# Reading a nanobody interface on a RelE/StbE family toxin, edit by edit

## The target and its site

The target is a RelE/StbE family addiction module toxin from *Enterococcus asini*; the sequence shown may be one domain of it. Toxins of the RelE family typically stop protein synthesis by cutting messenger RNA.

Target sequence: MATIATSYTPFIATFFTKPTEETKLLDFIQTKLPIYVAQRSPKIKPVAGSQHLYELKVHIGADFYRLAYRYESNQIQALYLTKTLRKVHFDREVLRFLRSSS

The binder is a nanobody, a single antibody domain that meets its target mainly through three loops, CDR1, CDR2 and CDR3.

Starting binder sequence: QVQLVESGGGLVQAGGSLKVSCAASGRTFRHLTLAWFRQAPGKEREFVSGINSNGNTYYADSVKGRFTISRDNTKNTVSLQMDSLKPEDTAVYYCAASNTFNRISVRPEDYDYWGQGTQVTVSS

Modelled complex:
Amino acid sequence: MATIATSYTPFIATFFTKPTEETKLLDFIQTKLPIYVAQRSPKIKPVAGSQHLYELKVHIGADFYRLAYRYESNQIQALYLTKTLRKVHFDREVLRFLRSSS
Amino acid sequence: QVQLVESGGGLVQAGGSLKVSCAASGRTFRHLTLAWFRQAPGKEREFVSGINSNGNTYYADSVKGRFTISRDNTKNTVSLQMDSLKPEDTAVYYCAASNTFNRISVRPEDYDYWGQGTQVTVSS
Repeated sequence: MATIATSYTPFIATFFTKPTEETKLLDFIQTKLPIYVAQRSPKIKPVAGSQHLYELKVHIGADFYRLAYRYESNQIQALYLTKTLRKVHFDREVLRFLRSSS
Repeated sequence: QVQLVESGGGLVQAGGSLKVSCAASGRTFRHLTLAWFRQAPGKEREFVSGINSNGNTYYADSVKGRFTISRDNTKNTVSLQMDSLKPEDTAVYYCAASNTFNRISVRPEDYDYWGQGTQVTVSS
């Protein structure tokens, strides 16, 4: 079985300043996210107005976040994380972030 | 933010052994894929060995069986033990890292962070 190649951006790597939250986030992306993607988990939603962008809610420490990632050509790249949980606001926020980062 | 600093280079006779090490700064070390590249004068930088976040390793054919890559996530170091050294192993050895958990790429452009290099010279 081919393992889904999984990576993360510098934004993701530096999002948390506390080591425990940083480790939990990266562990989730490394071990859990590929499983959810491979199983087509109902927790995953597309980012509206995009191609190959998806998101799901994640619990880190005491808080919930939405994590955006790109899934294309059997590769996952975690791109963005935010406390913005309302879907319409989140989708717009992600697209704005990616435009300003490109 | 990851900074990489190599050490342990030097002069060794053919058939000898040498260990180069790379110290990494930052908290994300255990979530990086790490690699060693080398560059001889007049040649392109070439892949030597890599080790992913899960501890899986990969070696260039030219060093397989002679070189051993290892990582120590408590000390934030990656090391390359080089045995049975040959004059053609003479090069500057570079430590590299990527924000990738599992894929070990042989392409230098797939790595996000680089050290300054350490010289290894193998005399005949």

Numbering is sequential along each chain, not an antibody scheme. All structures here are modelled, and every gain, loss or lack of change is a computed estimate, not a laboratory measurement.

The site on the target combines a short strand, Thr6 to Tyr8, with the loop before it and nearby helical residues such as Glu22, Leu26, Asp27 and Gln30. In the starting model, CDR3 lies along the strand: binder Asn99 and Phe101 pair backbone to backbone with target Tyr8 and Thr6, and the Asn102 side chain hydrogen-bonds to the backbone of Ile4 and Thr6. CDR1 faces the helical side, where Arg27 forms a salt bridge with Glu22, Arg30 forms one with Asp27, and His31 touches Tyr8, Thr23, Leu26 and Asp27. In CDR2, Ser53 and Asn54 hydrogen-bond to Gln30.

Each step below edits the parent sequence, meaning the best design so far.

## Step 1: Asn102Tyr

The edit Asn102Tyr, in CDR3, is predicted to be strongly damaging, so the parent sequence stays. In the parent, the Asn102 side chain hydrogen-bonds to the backbone of target Ile4 and Thr6. The model gives no reliable placement for the variant, so its new contacts cannot be read. A likely reason is that Tyr lacks the amide group that makes those bonds.

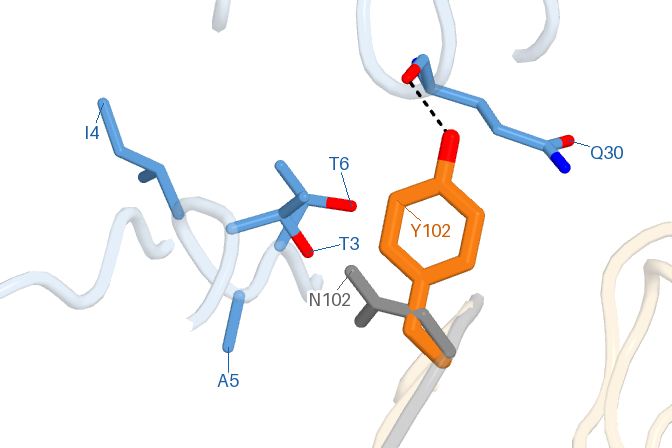
Close-up of Asn102Tyr, with the old side chain in gray, the new one in orange and target residues Thr3, Ile4, Ala5, Thr6 and Gln30 in blue. Only one of the repeated predictions is pictured each time, with dashes for its possible hydrogen bonds; only those that persist from model to model count as bonds in the text.

## Step 2: Asn99Leu + Asp110Glu

Both edits, Asn99Leu + Asp110Glu, lie in CDR3. Together they are expected to reduce affinity greatly, and the parent sequence is kept. Asn99 pairs with target Tyr8 through its backbone and also packs against it; Asp110 has no steady contact. The variant's pose is too uncertain to interpret. Since a backbone bond does not depend directly on side-chain identity, the contacts alone do not explain the drop.

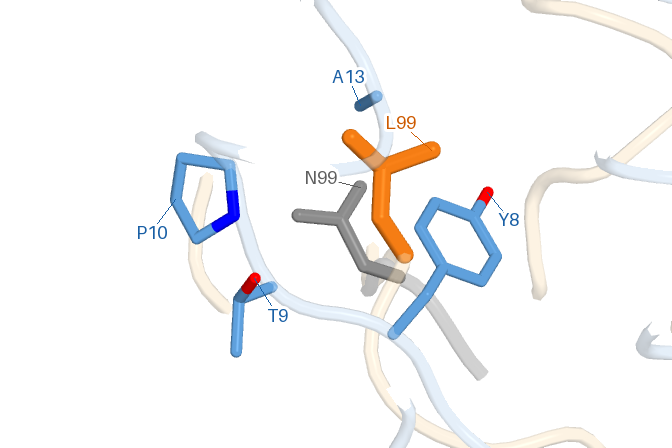
Close-up of Asn99Leu, laid onto the earlier design's pose, with target residues Tyr8, Thr9, Pro10 and Ala13.

## Step 3: Asn99Leu + Glu109Ser + Asp110Glu

This step adds Glu109Ser to the previous pair, again on the unchanged parent sequence. Predicted affinity falls steeply. Glu109, like Asp110, has no steady target contact in the parent, and once more the model settles on no dependable pose. Nothing here separates the three edits, and the known contacts leave the result unexplained.

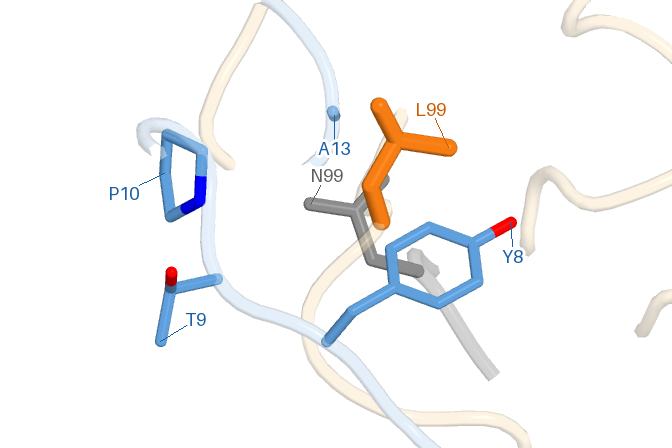
Close-up of Asn99Leu, with target residues Tyr8, Thr9, Pro10 and Ala13.

## Step 4: His31Phe + Thr100Trp + Asn102Gly

The edits are His31Phe in CDR1 with Thr100Trp and Asn102Gly in CDR3. The combination is predicted to be severely damaging, and the parent sequence is retained. His31 contributes a backbone hydrogen bond to target Tyr8, a side-chain one to Asp27, and packing; Thr100 only grazes the strand. The new arrangement cannot be read with confidence. One plausible contributor is Gly102, which has no side chain to replace Asn102's hydrogen bonds, but the edits are not separated.

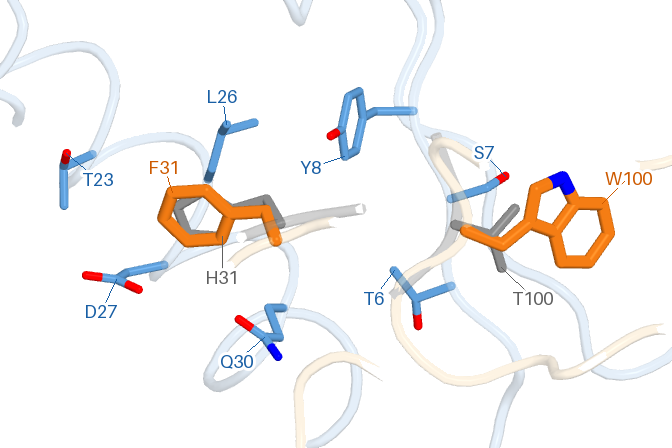
Close-up of His31Phe and Thr100Trp, with target residues Thr6, Ser7, Tyr8, Thr23, Leu26, Asp27 and Gln30.

## Step 5: Asn99Leu + Thr100Ile + Arg107Ser + Asp112Asn

All four edits, Asn99Leu + Thr100Ile + Arg107Ser + Asp112Asn, are in CDR3. The set is predicted to be advantageous and becomes the new parent sequence. Leu99 keeps the backbone pairing with target Tyr8 and extends its packing to Thr9 and Pro10. Ile100 now packs against Ser7, as does the unedited Phe101. Positions 107 and 112 have no steady contact before or after. The larger nonpolar surface probably helps, though the gain belongs to the set: Asn99Leu also appears in two steps that lost.

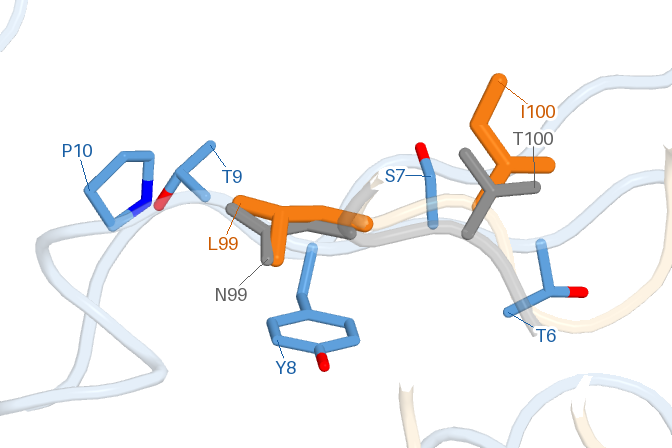
Close-up of Asn99Leu and Thr100Ile, with target residues Thr6, Ser7, Tyr8, Thr9 and Pro10.

## Step 6: His31Asn + Leu32Met + Phe101Leu + Arg103Asn

Here His31Asn + Leu32Met in CDR1 join Phe101Leu + Arg103Asn in CDR3. Predicted affinity drops heavily, so the parent sequence stands. Phe101 pairs with the target's Thr6 backbone and packs on Thr6, Ser7, Tyr8, Ile29 and Gln30, while Leu32 and Arg103 make only faint contact. No trustworthy pose emerges for the variant. Replacing the aromatic ring of Phe101 with a smaller side chain may contribute, but four edits share the result.

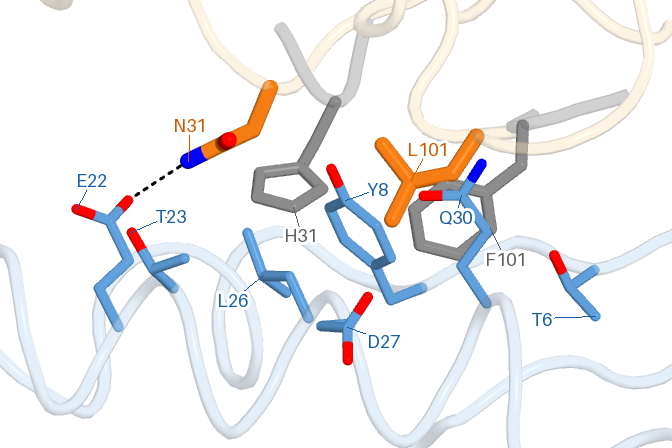
Close-up of Phe101Leu and His31Asn, with target residues Thr6, Tyr8, Glu22, Thr23, Leu26, Asp27 and Gln30.

## Step 7: Pro108Glu

The single edit Pro108Glu, in CDR3, is expected to enhance affinity, and it joins the parent sequence. Neither Pro108 nor Glu108 has a steady contact with the target. Because the edit is alone, the predicted gain is its own, but the contacts do not show where it comes from.

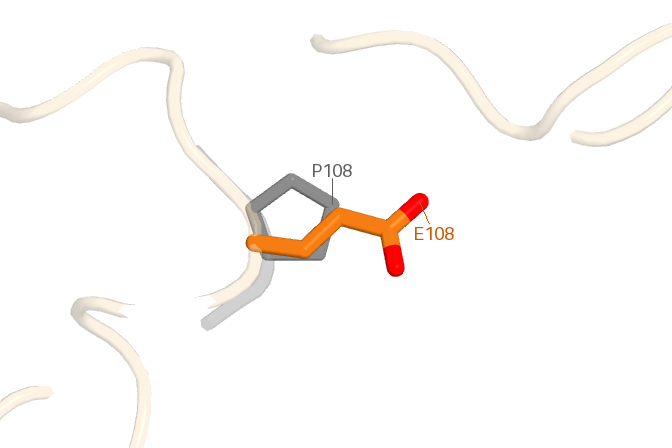
Close-up of Pro108Glu, with no target residue close enough to be drawn.

## Step 8: His31Phe + Leu99His + Val106Asp

The edits are His31Phe in CDR1 and Leu99His + Val106Asp in CDR3. Together they are predicted to be highly damaging; the parent sequence does not change. Phe31 packs on target Thr23, Leu26 and Asp27 but loses both hydrogen bonds of His31, to Tyr8 and Asp27. His99 bonds to the Tyr8 backbone through its side chain instead of pairing backbone to backbone. Arg30 also loses its salt bridge with Asp27, and Gln1 its packing on Thr14. The loss of several polar contacts at once is a reasonable explanation. Position 106 touches nothing steadily in either model.

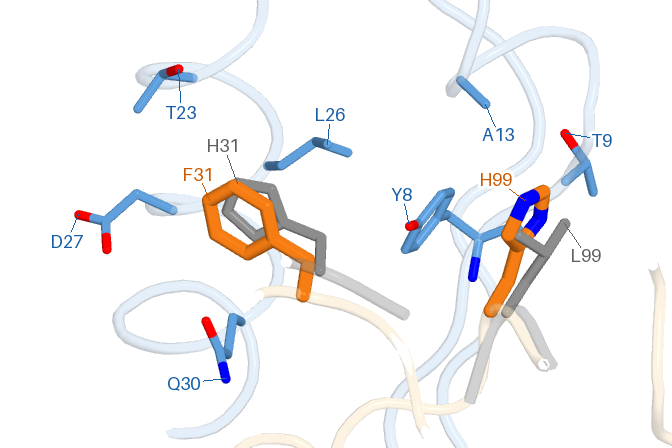
Close-up of His31Phe and Leu99His, with target residues Tyr8, Thr9, Ala13, Thr23, Leu26, Asp27 and Gln30.

## Step 9: Arg27Leu + His31Lys

Both edits, Arg27Leu + His31Lys, fall in CDR1. The pair is expected to reduce affinity sharply, leaving the parent sequence in place. In this parent, Arg27 forms a salt bridge with target Glu22, hydrogen-bonds to the backbone of Thr17 and packs on Pro19. The variant has no clear pose. Uncharged Leu27 cannot form the salt bridge, which may account for part of the loss.

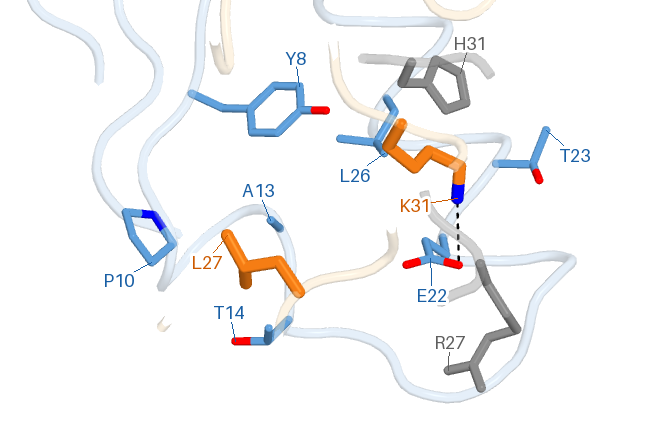
Close-up of His31Lys and Arg27Leu, with target residues Tyr8, Pro10, Ala13, Thr14, Glu22, Thr23 and Leu26.

## Step 10: Phe101Leu

Phe101Leu is tested alone in CDR3 and is predicted to be very damaging; the parent sequence is unchanged. Leu101 keeps the backbone pairing with target Thr6 and still packs on Thr6, Tyr8, Ile29 and Gln30, losing only Ser7. The smaller, non-aromatic side chain probably fills this site less well, although the modest change in contacts seems small beside so large a drop.

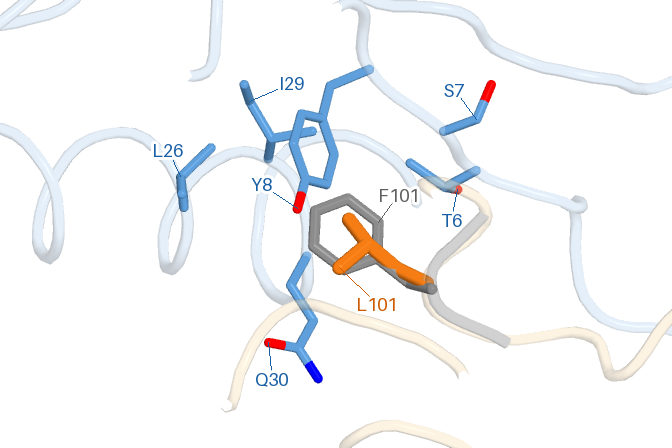
Close-up of Phe101Leu, with target residues Thr6, Ser7, Tyr8, Leu26, Ile29 and Gln30.

## Step 11: Arg103Leu

With the single CDR3 edit Arg103Leu, predicted affinity falls by a wide margin, and the parent sequence remains. Arg103 has only marginal contact with target Ala5 and Gln75; Leu103 has none that is steady, and Gln1 no longer packs on Thr14. Losing the positive charge may matter, but these slight contacts do not explain the size of the effect.

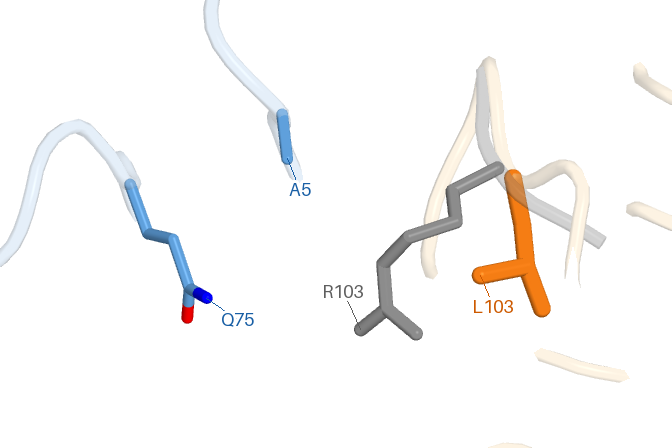
Close-up of Arg103Leu, with target residues Ala5 and Gln75.

## Step 12: Ser53Thr + Asp110Glu

Ser53Thr in CDR2 and Asp110Glu in CDR3 make up this step. The pair is predicted to be advantageous and enters the parent sequence. Thr53 preserves the hydrogen bond to target Gln30, consistent with both side chains carrying a hydroxyl. Neighboring Asn54, however, loses its own bond to Gln30, and position 110 has no steady contact throughout. The listed contacts therefore do not reveal the source of the gain.

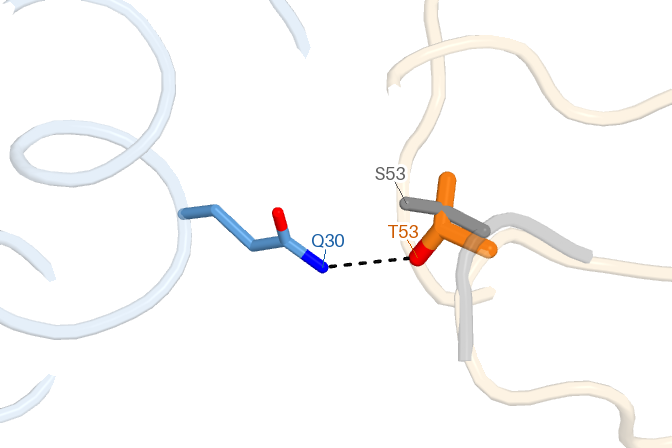
Close-up of Ser53Thr, with target residue Gln30.

## Step 13: Thr28Lys + His31Arg + Asn102Ile + Asn112Tyr

The edits are Thr28Lys + His31Arg in CDR1 and Asn102Ile + Asn112Tyr in CDR3. The combination is predicted to be strongly damaging, so the parent sequence holds. Several contacts are new: Lys28 forms a salt bridge with target Glu22, Arg31 forms one with Asp27 and bonds to Gln30, and Tyr112 packs on Pro10. Against that, position 31 loses its backbone bond to Tyr8, and Ile102 has no steady contact. Since Ile has no polar group in its side chain, the missing Asn102 bonds may outweigh the new charge pairs.

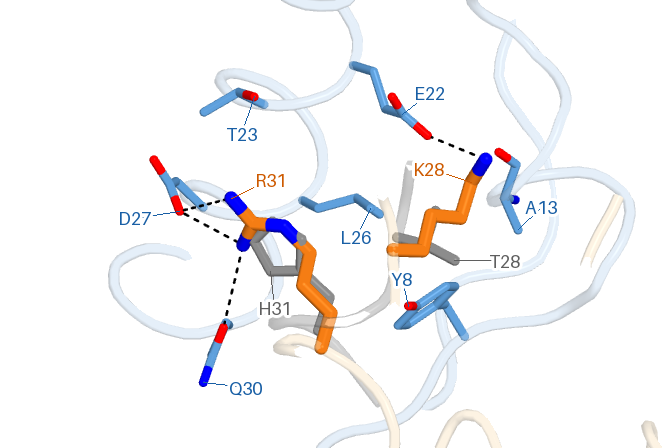
Close-up of His31Arg and Thr28Lys, with target residues Tyr8, Ala13, Glu22, Thr23, Leu26, Asp27 and Gln30.

## Step 14: Thr28Ser + His31Gly + Phe101Leu

This step combines Thr28Ser + His31Gly in CDR1 with Phe101Leu in CDR3. Predicted affinity declines greatly, and the parent sequence is kept. Ser28 loses the packing of Thr28 on target Glu22 and Leu26. Gly31 keeps only the backbone bond to Tyr8, and Leu101 no longer packs on Thr6 or Ser7. Arg27 gains a bond to Tyr8 but gives up its contacts with Thr17 and Pro19. Smaller side chains at all three positions likely leave less contact surface.

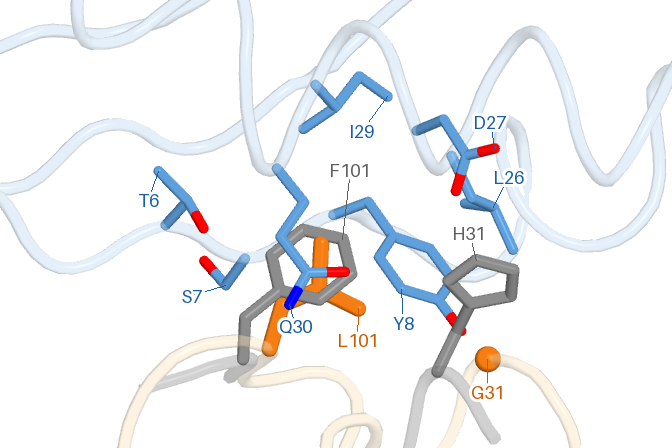
Close-up of Phe101Leu and His31Gly, with target residues Thr6, Ser7, Tyr8, Leu26, Asp27, Ile29 and Gln30.

## Step 15: His31Phe + Thr53Tyr

His31Phe in CDR1 is paired with Thr53Tyr in CDR2. The two are expected to reduce affinity severely, and the parent sequence persists. Thr53 had hydrogen-bonded to target Gln30, and His31 to Tyr8 and Asp27. The model cannot place the variant convincingly. Tyr53 is much bulkier than Thr and may not be accommodated, though the pair leaves this unproven.

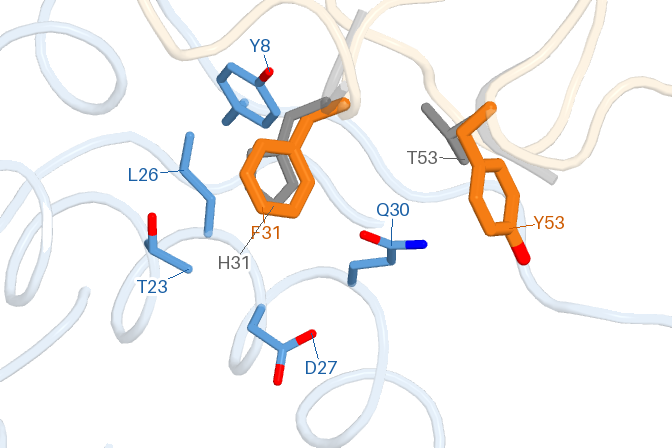
Close-up of His31Phe and Thr53Tyr, with target residues Tyr8, Thr23, Leu26, Asp27 and Gln30.

## Step 16: Phe101Leu

Phe101Leu returns as a single edit, now on a newer parent sequence. It is again predicted to be damaging, though less severely than in Step 10, and is not carried forward. The contact change is the same: the backbone pairing with target Thr6 survives, while packing on Ser7 disappears. The smaller, non-aromatic side chain again offers a plausible reason.

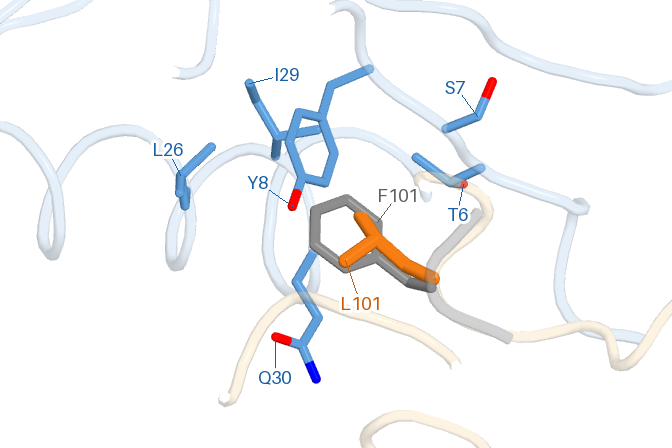
Close-up of Phe101Leu on the newer parent sequence, with target residues Thr6, Ser7, Tyr8, Leu26, Ile29 and Gln30.

## Step 17: Phe101Gly + Asn112Gly

Two CDR3 edits, Phe101Gly + Asn112Gly, are predicted to be profoundly damaging, and the parent sequence stays. Asn112 has no steady target contact, whereas Phe101 packs on five target residues. The variant's pose is unreliable. Gly101 has no side chain to supply that packing, which probably contributes.

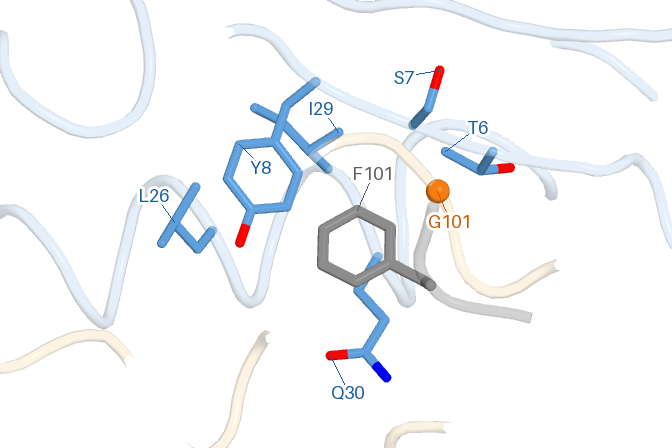
Close-up of Phe101Gly, laid onto the earlier design's pose, with target residues Thr6, Ser7, Tyr8, Leu26, Ile29 and Gln30.

## Step 18: Leu99Phe + Arg103Tyr

For Leu99Phe + Arg103Tyr, both in CDR3, predicted affinity falls clearly, so the parent sequence is retained. Phe99 reproduces Leu99's listed contacts: backbone pairing with target Tyr8 and packing on Tyr8, Thr9 and Pro10. Tyr103 loses the faint touch of Arg103 on Ala5 and Gln75. That small loss, perhaps with the lost positive charge, is the only visible clue.

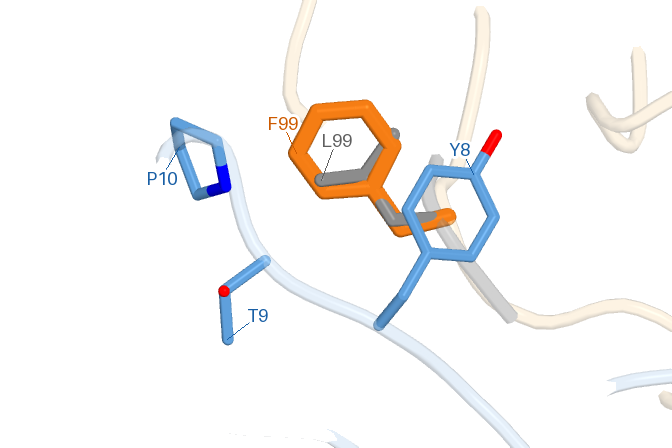
Close-up of Leu99Phe, with target residues Tyr8, Thr9 and Pro10.

## Step 19: His31Phe + Leu99His + Ile100Ser

The edits are His31Phe in CDR1 and Leu99His + Ile100Ser in CDR3. Together they are predicted to be advantageous and are carried forward. Phe31 keeps the backbone bond to target Tyr8 and packs on Thr23, Leu26 and Asp27, but loses the side-chain bond to Asp27. His99 keeps its backbone pairing with Tyr8 and packs on Tyr8, Pro10 and Ala13. Ser100 and Phe101 no longer pack on Ser7; Asn102 gains packing on Ala5 but keeps only its bond to Thr6. Unlike in Step 8, both backbone bonds to Tyr8 survive, which may be why similar edits fare better here.

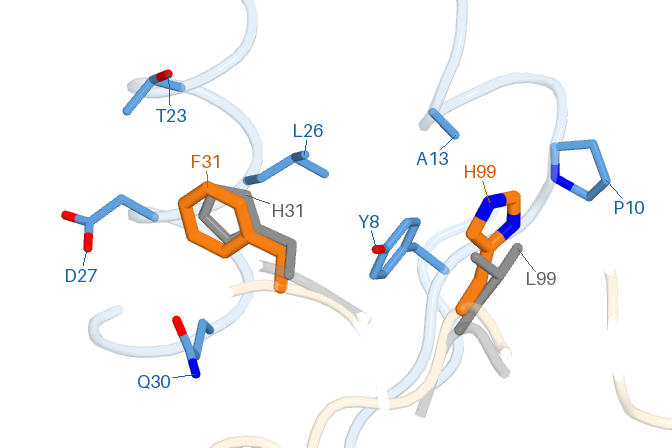
Close-up of His31Phe and Leu99His, with target residues Tyr8, Pro10, Ala13, Thr23, Leu26, Asp27 and Gln30.

## The final design

The last parent sequence is the best overall, and its predicted affinity is far above that of the starting design. It carries His31Phe, Ser53Thr, Asn99His, Thr100Ser, Arg107Ser, Pro108Glu, Asp110Glu and Asp112Asn. The model places its interface with confidence, but whether it binds in reality is unknown.

Final binder sequence: QVQLVESGGGLVQAGGSLKVSCAASGRTFRFLTLAWFRQAPGKEREFVSGINTNGNTYYADSVKGRFTISRDNTKNTVSLQMDSLKPEDTAVYYCAASHSFNRISVSEEEYNYWGQGTQVTVSS

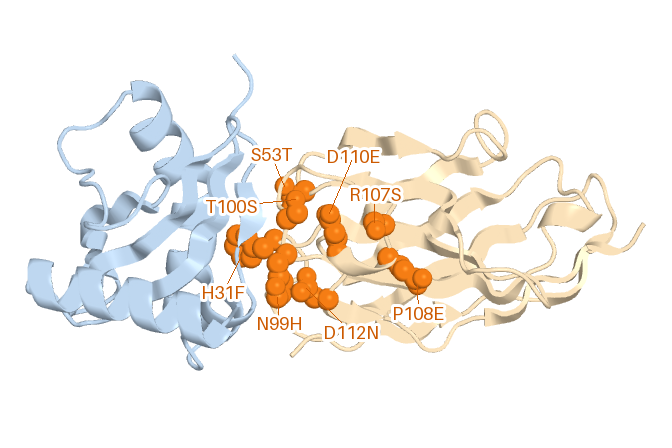
The whole final complex, with the target in pale blue, the binder in pale orange and the side chains that differ from the start as orange spheres.

## What this target wants from a binder

The predictions favor a CDR3 that runs along the target's Thr6 to Tyr8 strand. Position 101 has the clearest preference: a large aromatic Phe. Leu is predicted to be worse in both single tests, and Gly fares badly alongside another edit. Position 102 favors Asn, whose side chain can bond to the target's backbone. Tyr fails there alone, and Gly and Ile fail within combinations.

Position 99 is more flexible. Leu and His both appear in winning and losing sets, so the surrounding sequence matters; keeping the backbone pairing with target Tyr8 looks more important than one particular side chain. Position 103 favors Arg, though its faint contacts do not explain why.

In CDR1, position 31 suits an aromatic side chain that packs near target Leu26 while its backbone bonds to Tyr8. Phe succeeds only in the last combination, and Asn, Lys, Arg and Gly all occur in losing sets. Keeping Arg27 and Thr28 is the cautious choice, since their replacements were tested only in losing combinations. In CDR2, a small hydroxyl side chain at position 53 preserves the bond to target Gln30; bulky Tyr is best avoided, with the same caution.

Finally, contacts are not the whole story. Pro108Glu is predicted to help without touching the target, so positions beyond the interface also deserve testing, preferably one at a time.